Mutating a nanobody against a phage tail assembly protein

Target, a phage tail assembly protein from Burkholderiales: MAIKKGNAPKTIPAKLTIKGQGETNALNLTYRNLKSTEFKDFVESLQGKKDPFYPSVAVHIVAEWDTDYSLSIEGMQELEDERPGTLRAIIEGFHKSRQFALEKN

Starting nanobody (VHH): QVQLVESGGGLVQSGDSLRLSCTASGRTSSLLTMGWYRQAPGKRRELVADIFGRFYKDYADSVKGRFTISRDNTKDTVYLQMNSLKPEDTAVYYCNAFDSDTGEHYWGKGTQVTVSS

This is the structural model for those sequences.
Amino acid sequence: MAIKKGNAPKTIPAKLTIKGQGETNALNLTYRNLKSTEFKDFVESLQGKKDPFYPSVAVHIVAEWDTDYSLSIEGMQELEDERPGTLRAIIEGFHKSRQFALEKN
Amino acid sequence: QVQLVESGGGLVQSGDSLRLSCTASGRTSSLLTMGWYRQAPGKRRELVADIFGRFYKDYADSVKGRFTISRDNTKDTVYLQMNSLKPEDTAVYYCNAFDSDTGEHYWGKGTQVTVSS
Repeated sequence: MAIKKGNAPKTIPAKLTIKGQGETNALNLTYRNLKSTEFKDFVESLQGKKDPFYPSVAVHIVAEWDTDYSLSIEGMQELEDERPGTLRAIIEGFHKSRQFALEKN
Repeated sequence: QVQLVESGGGLVQSGDSLRLSCTASGRTSSLLTMGWYRQAPGKRRELVADIFGRFYKDYADSVKGRFTISRDNTKDTVYLQMNSLKPEDTAVYYCNAFDSDTGEHYWGKGTQVTVSS
């Protein structure tokens, strides 16, 4: 299918591998496929606000996931408290999942 | 594509201060975060501090109130001011950057910080 204006996927499924606390865990989720400018504008809108920064970003970019933590500021805070570093991994996965790979024809 | 060069490490006494610097070169326009990790012998590499989106500063609990991260936007350079150093701060300190376009982390070679009691 050819690239055309406005035909980028609206969501991107991803699987993250979380290593820590002596475990290896899978987190399956679906990202909202924000335009690059939309992501940058959202992050900048958080400057100077009292909202928790990483939870706010994570809630904004995750549409659904396979865990029983709620998709909310509180759920993100609970997840991070129990498994430190997970929100950072989620945010990095967002950028990795949108990366194009060139294929040789 | 991005090279990170650290400086400022050394041997100091408990209670002293050090300032680390890291300069990024190459294609730096898409770096989303820059900051510092550290690794002591026999321990995992851990985040010390970083700056997200050029403004949001994040610190490990163990260094809050003692360490300050700052950025010189004109030089793609981040600094870590380390005050009230303790022996447990002894580690190799690594500069790190995350590139939002490539989804990759870039690492410096590290600089040793040793705090004697």

The site is mostly helical. The nanobody's CDR2 loop covers a largely hydrophobic patch formed by target Val43, Phe53, Tyr54 and Ile91, with Gln47 and Arg88 at its margins. CDR3 lies against target Glu92 and His95, and CDR1 also reaches His95. Residues are numbered sequentially along each chain, not by an antibody convention.

All structures and binding changes here are computed predictions, not measurements. Each variant is compared with the parent sequence, meaning the best design up to that point.

1. The first variant is F52R/Y56G. Binder Phe52 rests against target Val43, Phe53, Tyr54 and Ile91, while binder Tyr56 shares Phe53 and Tyr54. The pair is worth a look, because it is predicted to impair binding severely. No reliable pose emerges, and the parent sequence stands. Placing a charge in a hydrophobic patch and removing a neighbouring ring could each be costly, and their effects cannot be separated.

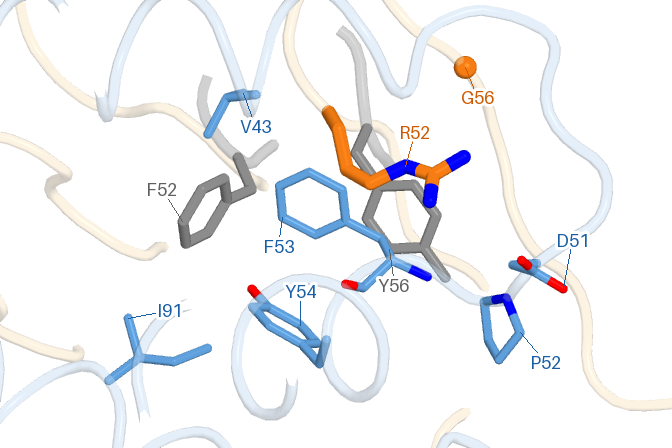
F52R/Y56G near target Val43, Phe53, Tyr54 and Ile91, with old side chains gray, new ones orange and target residues blue. Dashes in these pictures mark polar contacts in a single prediction; a bond that most other predictions lack is treated as absent in the text.

2. G103A adds a methyl group in CDR3, where binder Gly103 only grazes target Lys96 and Gln99. Its predicted effect on binding, judged against the parent sequence, is an improvement. Ala103 settles against His95, Lys96 and Gln99. The methyl probably fills a small gap, and alanine may also make the loop less flexible. G103A joins the parent sequence.

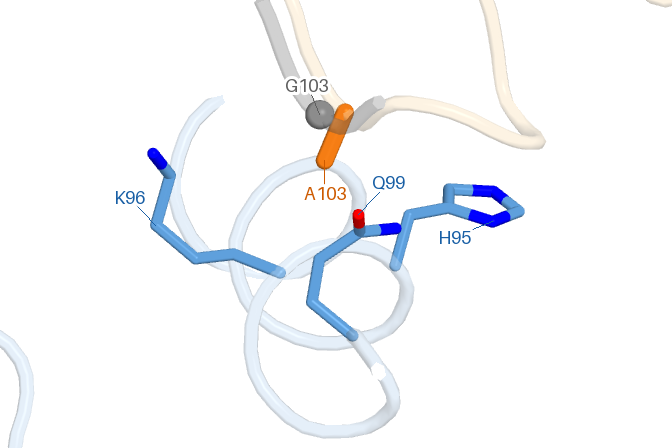
G103A beside target His95, Lys96 and Gln99.

3. S100N alters another CDR3 residue, Ser100, which sits against target His95. Assuming the binder acquires it, the complex is expected to be much less stable. The variant cannot be placed with confidence and is dropped. Both side chains are polar, so the greater bulk of asparagine is a plausible cause.

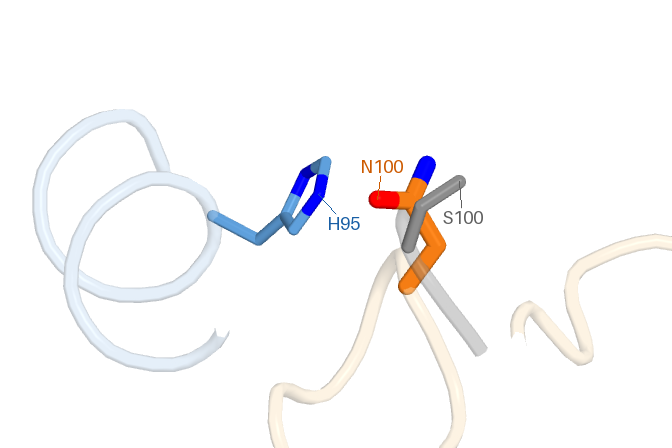
S100N beside target His95.

4. Y56F removes the hydroxyl from binder Tyr56, whose ring meets target Phe53 and Tyr54. This small change merits attention, because it sharply weakens predicted binding. Phe56 leaves Tyr54 and instead touches Val43, Leu46, Gln47 and Phe53. Binder Asp50 gains a hydrogen bond to target Tyr54, but binder Phe55 loses Val43 and Phe53, and Ala103 loses Gln99. The new ring appears to intrude on Phe55's place, suggesting that the hydroxyl helps keep the loop in order. Tyr56 stays.

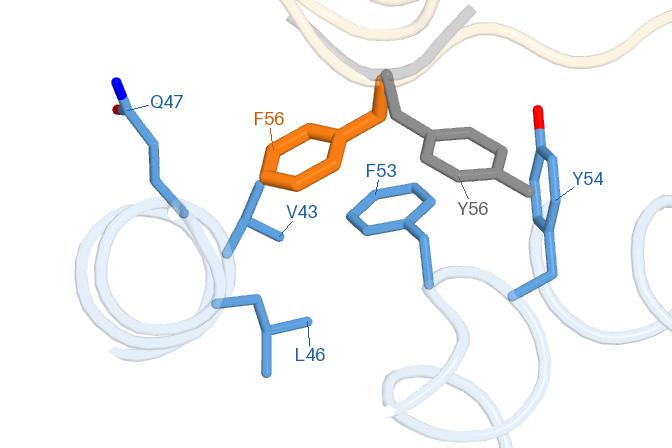
Y56F among target Val43, Leu46, Gln47, Phe53 and Tyr54.

5. F98W enlarges binder Phe98, the CDR3 ring lying on target Glu92 and His95. The computed effect on binding is a large reduction. With no dependable pose, the reason is uncertain, but the indole may be too broad for the space along this helix. The parent sequence is unchanged.

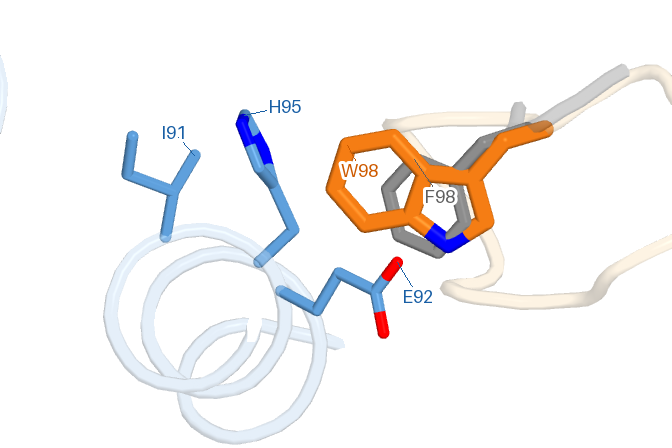
F98W near target Ile91, Glu92 and His95.

6. G53V/F98Y puts a branched side chain at binder Gly53, which just brushes target Val43, and adds a hydroxyl to the ring facing Glu92 and His95. With both mutations, the complex is predicted to be far less stable, and its geometry is unresolved. Valine might strain the CDR2 backbone, or the hydroxyl might lack room. Neither can be blamed alone, and neither is kept.

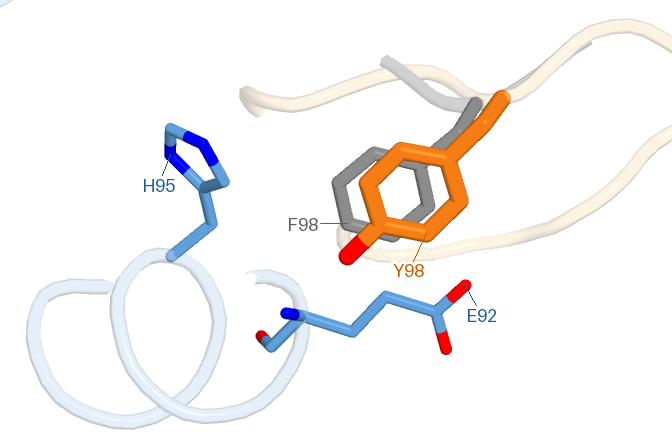
The F98Y mutation of this pair, beside target Glu92 and His95.

7. Y56I exchanges the binder ring that contacts target Phe53 and Tyr54 for a branched aliphatic group. It is instructive, because it greatly impairs modelled binding. No convincing arrangement is found, and Tyr56 is retained. Taken with Y56F, this suggests that hydrophobicity is not enough and that tyrosine's shape and polar tip both matter.

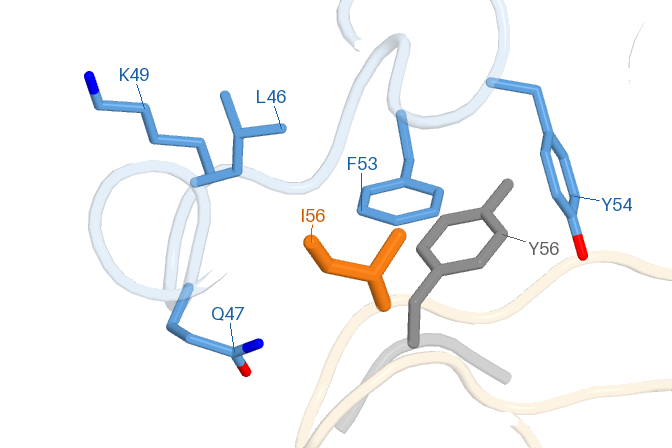
Y56I near target Leu46, Gln47, Lys49, Phe53 and Tyr54.

8. F98N replaces the binder's ring on target Glu92 and His95 with a small amide. Relative to the parent sequence, the predicted effect is a steep loss of binding. The variant has no trustworthy pose and is set aside. Asparagine could in principle form hydrogen bonds here, but it probably cannot replace the flat packing surface of phenylalanine.

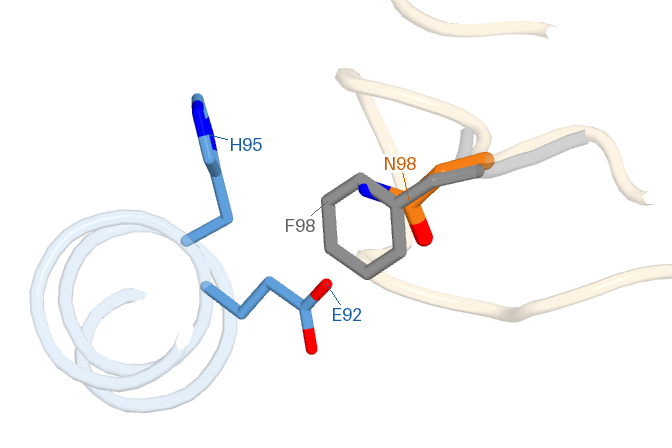
F98N laid onto the parent sequence's pose, beside target Glu92 and His95.

9. F98R brings a positive charge to the same binder position, next to target Glu92 and His95. Should the binder acquire it, the complex is expected to be much less stable. No secure binding mode appears, despite the nearby glutamate. Since larger, smaller and charged replacements all fare poorly, the site seems to need a nonpolar ring of about phenylalanine's size. Phe98 remains.

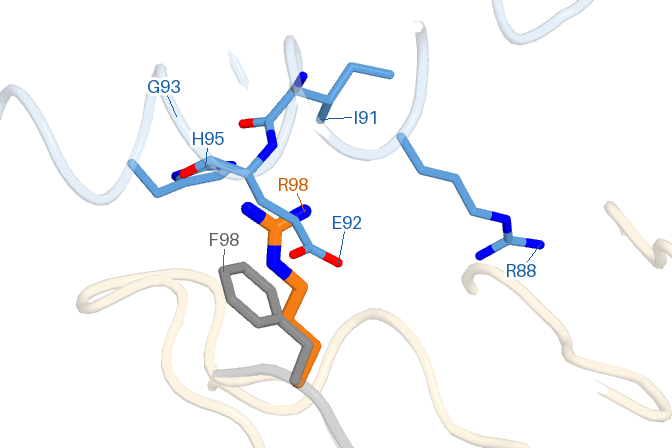
F98R laid onto the parent sequence's pose, near target Arg88, Ile91, Glu92 and His95.

10. F52L/F55L changes both CDR2 phenylalanines. Binder Phe52 covers target Val43, Phe53, Tyr54 and Ile91, and binder Phe55 covers Val43, Leu46, Gln47 and Phe53. The pair deserves a look, because it is computed to impair binding heavily. The nanobody's placement becomes uncertain, and the variant is discarded. Leucine preserves hydrophobicity, so lost aromatic surface is a likely cause, although either position could be responsible.

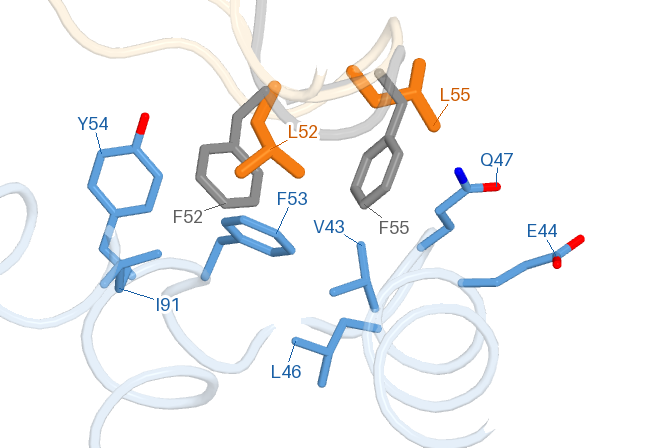
F52L/F55L near target Val43, Leu46, Gln47, Phe53, Tyr54 and Ile91.

11. D101T/H105Y alters two CDR3 residues. Binder Asp101 makes only glancing contact with target Gln99, whereas binder His105 leans on Glu92 and forms a hydrogen bond with it. The predicted effect on binding is a large reduction. Without a credible pose, contacts cannot explain the result. Tyrosine may fit poorly beside Glu92, or threonine may disturb the loop. Neither mutation is carried forward.

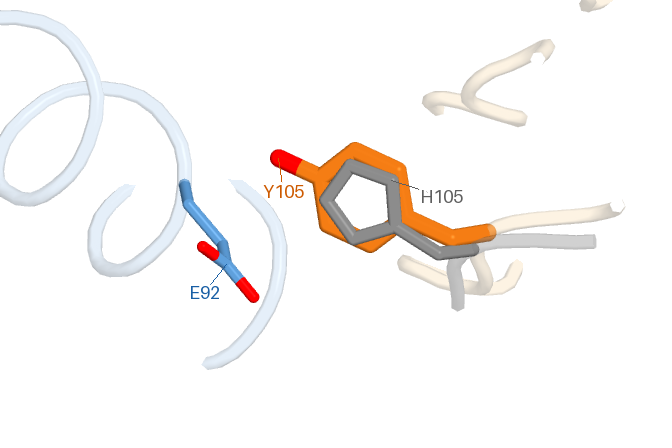
The H105Y mutation of this pair, beside target Glu92.

12. D50E/H105K lengthens binder Asp50, which forms a salt bridge with target Arg88, and replaces the histidine bonded to target Glu92. Assuming the binder acquires both, the complex is predicted to be more stable. Glu50 keeps the bridge to Arg88 and adds a hydrogen bond to Tyr54, while Lys105 makes a salt bridge with Glu92. Binder Arg54 also pairs with target Glu44. Glutamate's longer reach and lysine's more dependable positive charge may both help, but their shares are unknown. Both enter the parent sequence.

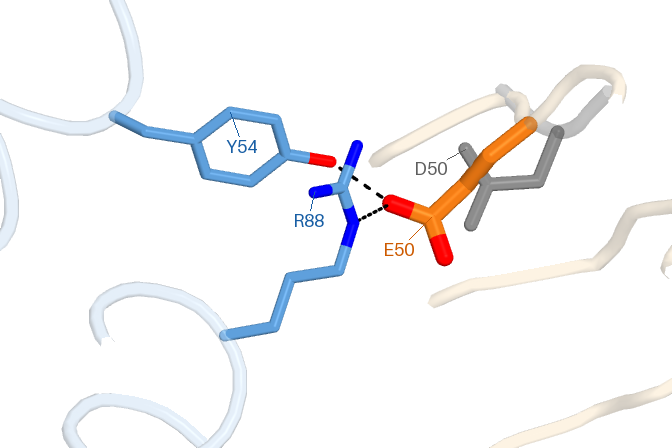
The D50E mutation of this pair, with target Tyr54 and Arg88.

13. L32T shortens binder Leu32 in CDR1, which in the current parent sequence touches target Phe39 and His95. It is worth examining, because it greatly weakens predicted binding. The complex no longer takes a well-defined form. Threonine, shorter and more polar, probably cannot span the gap between these two rings. Leu32 is kept.

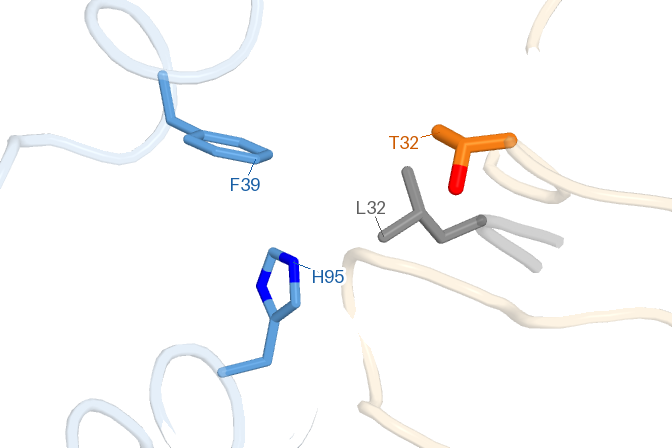
L32T near target Phe39 and His95.

14. D58W puts a large aromatic group in place of binder Asp58, which contacts target Tyr54 and forms a salt bridge with Arg88. Judged against the parent sequence, the computed effect on binding is an improvement. Trp58 gives up the salt bridge and lies against both Tyr54 and Arg88, and binder Leu47, in the framework, now reaches Arg88 too. An indole suits both aromatic and cationic neighbours, and Glu50 still supplies a countercharge, which may make the aspartate dispensable. D58W is adopted.

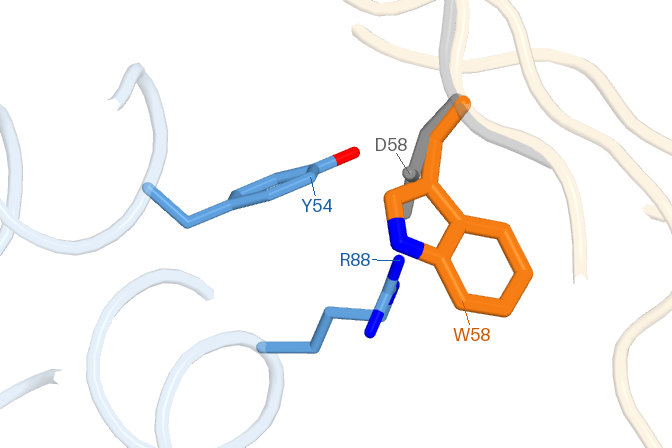
D58W with target Tyr54 and Arg88.

15. Y56W/A103L enlarges two binder residues, Tyr56 on target Phe53 and Tyr54, and Ala103 on His95 and Lys96. With this pair, the complex is expected to be far less stable. No pose is well supported, and the parent sequence stands. The other replacements of Tyr56 make tryptophan a suspect, but leucine may also overfill a space that suits alanine.

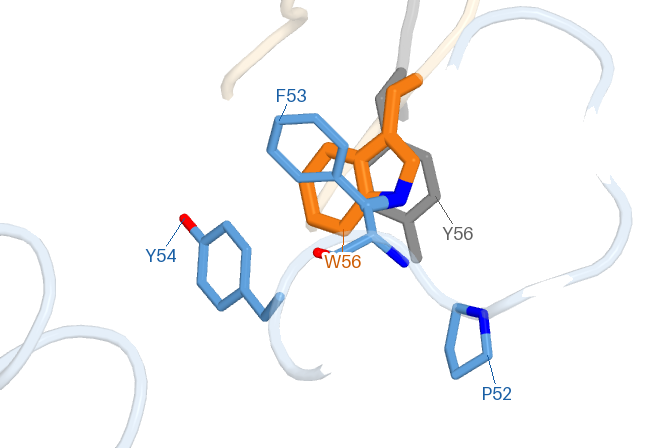
The Y56W mutation of this pair, near target Pro52, Phe53 and Tyr54.

16. F55Y adds a hydroxyl to binder Phe55, which nestles among target Val43, Leu46, Gln47 and Phe53. It repays a look, because it is predicted to impair binding substantially. Tyr55 retains only Gln47. Binder Leu32 also loses Phe39, and Trp58 loses Tyr54. The hydroxyl is probably unwelcome in this mostly nonpolar hollow, and the displaced ring may shift the wider interface. Phe55 stays.

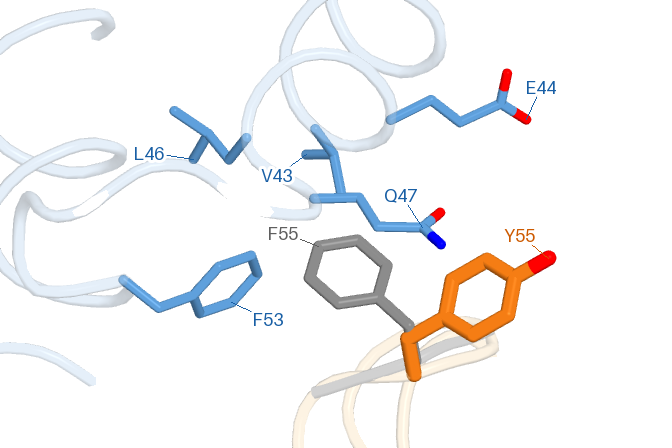
F55Y near target Val43, Glu44, Leu46, Gln47 and Phe53.

The best design overall is variant 14, which carries D50E/D58W/G103A/H105K. Its interface is modelled with confidence, and it is predicted to bind far better than the starting nanobody.

Final sequence: QVQLVESGGGLVQSGDSLRLSCTASGRTSSLLTMGWYRQAPGKRRELVAEIFGRFYKWYADSVKGRFTISRDNTKDTVYLQMNSLKPEDTAVYYCNAFDSDTAEKYWGKGTQVTVSS

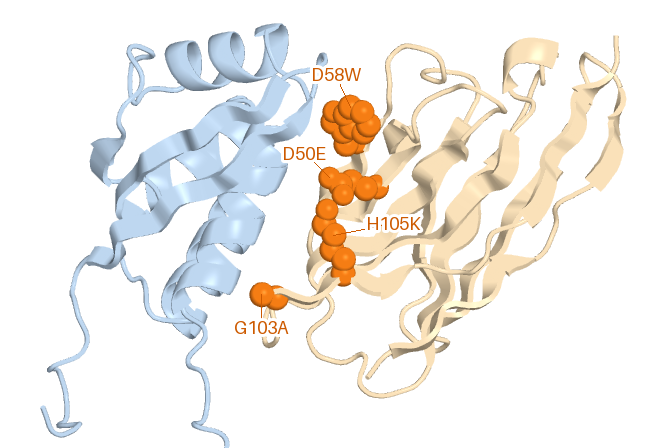
The final complex, with the target pale blue, the binder pale orange and side chains that differ from the start shown as orange spheres.

Against this target, the predictions favor an aromatic CDR2 covering the patch around Val43, Leu46, Phe53, Tyr54 and Ile91. The binder does this with Phe52, Phe55, Tyr56 and Trp58, the last also lying against target Arg88. Position 52 is varied only in pairs, so the case for its phenylalanine is less direct. Around target His95, the predictions favor a close fit from binder Leu32, Phe98 and the small residues Ser100 and Ala103. Complementary charges complete the interface, with binder Glu50 meeting target Arg88, Lys105 meeting Glu92, and Arg54 meeting Glu44. Glu50 and Lys105 are supported only as a pair.

The predictions disfavor replacing Phe98, shortening Leu32 to threonine and enlarging Ser100 to asparagine. They also warn against treating aromatic residues as interchangeable, since adding a hydroxyl at position 55 and removing one at position 56 each cause a large loss of predicted binding.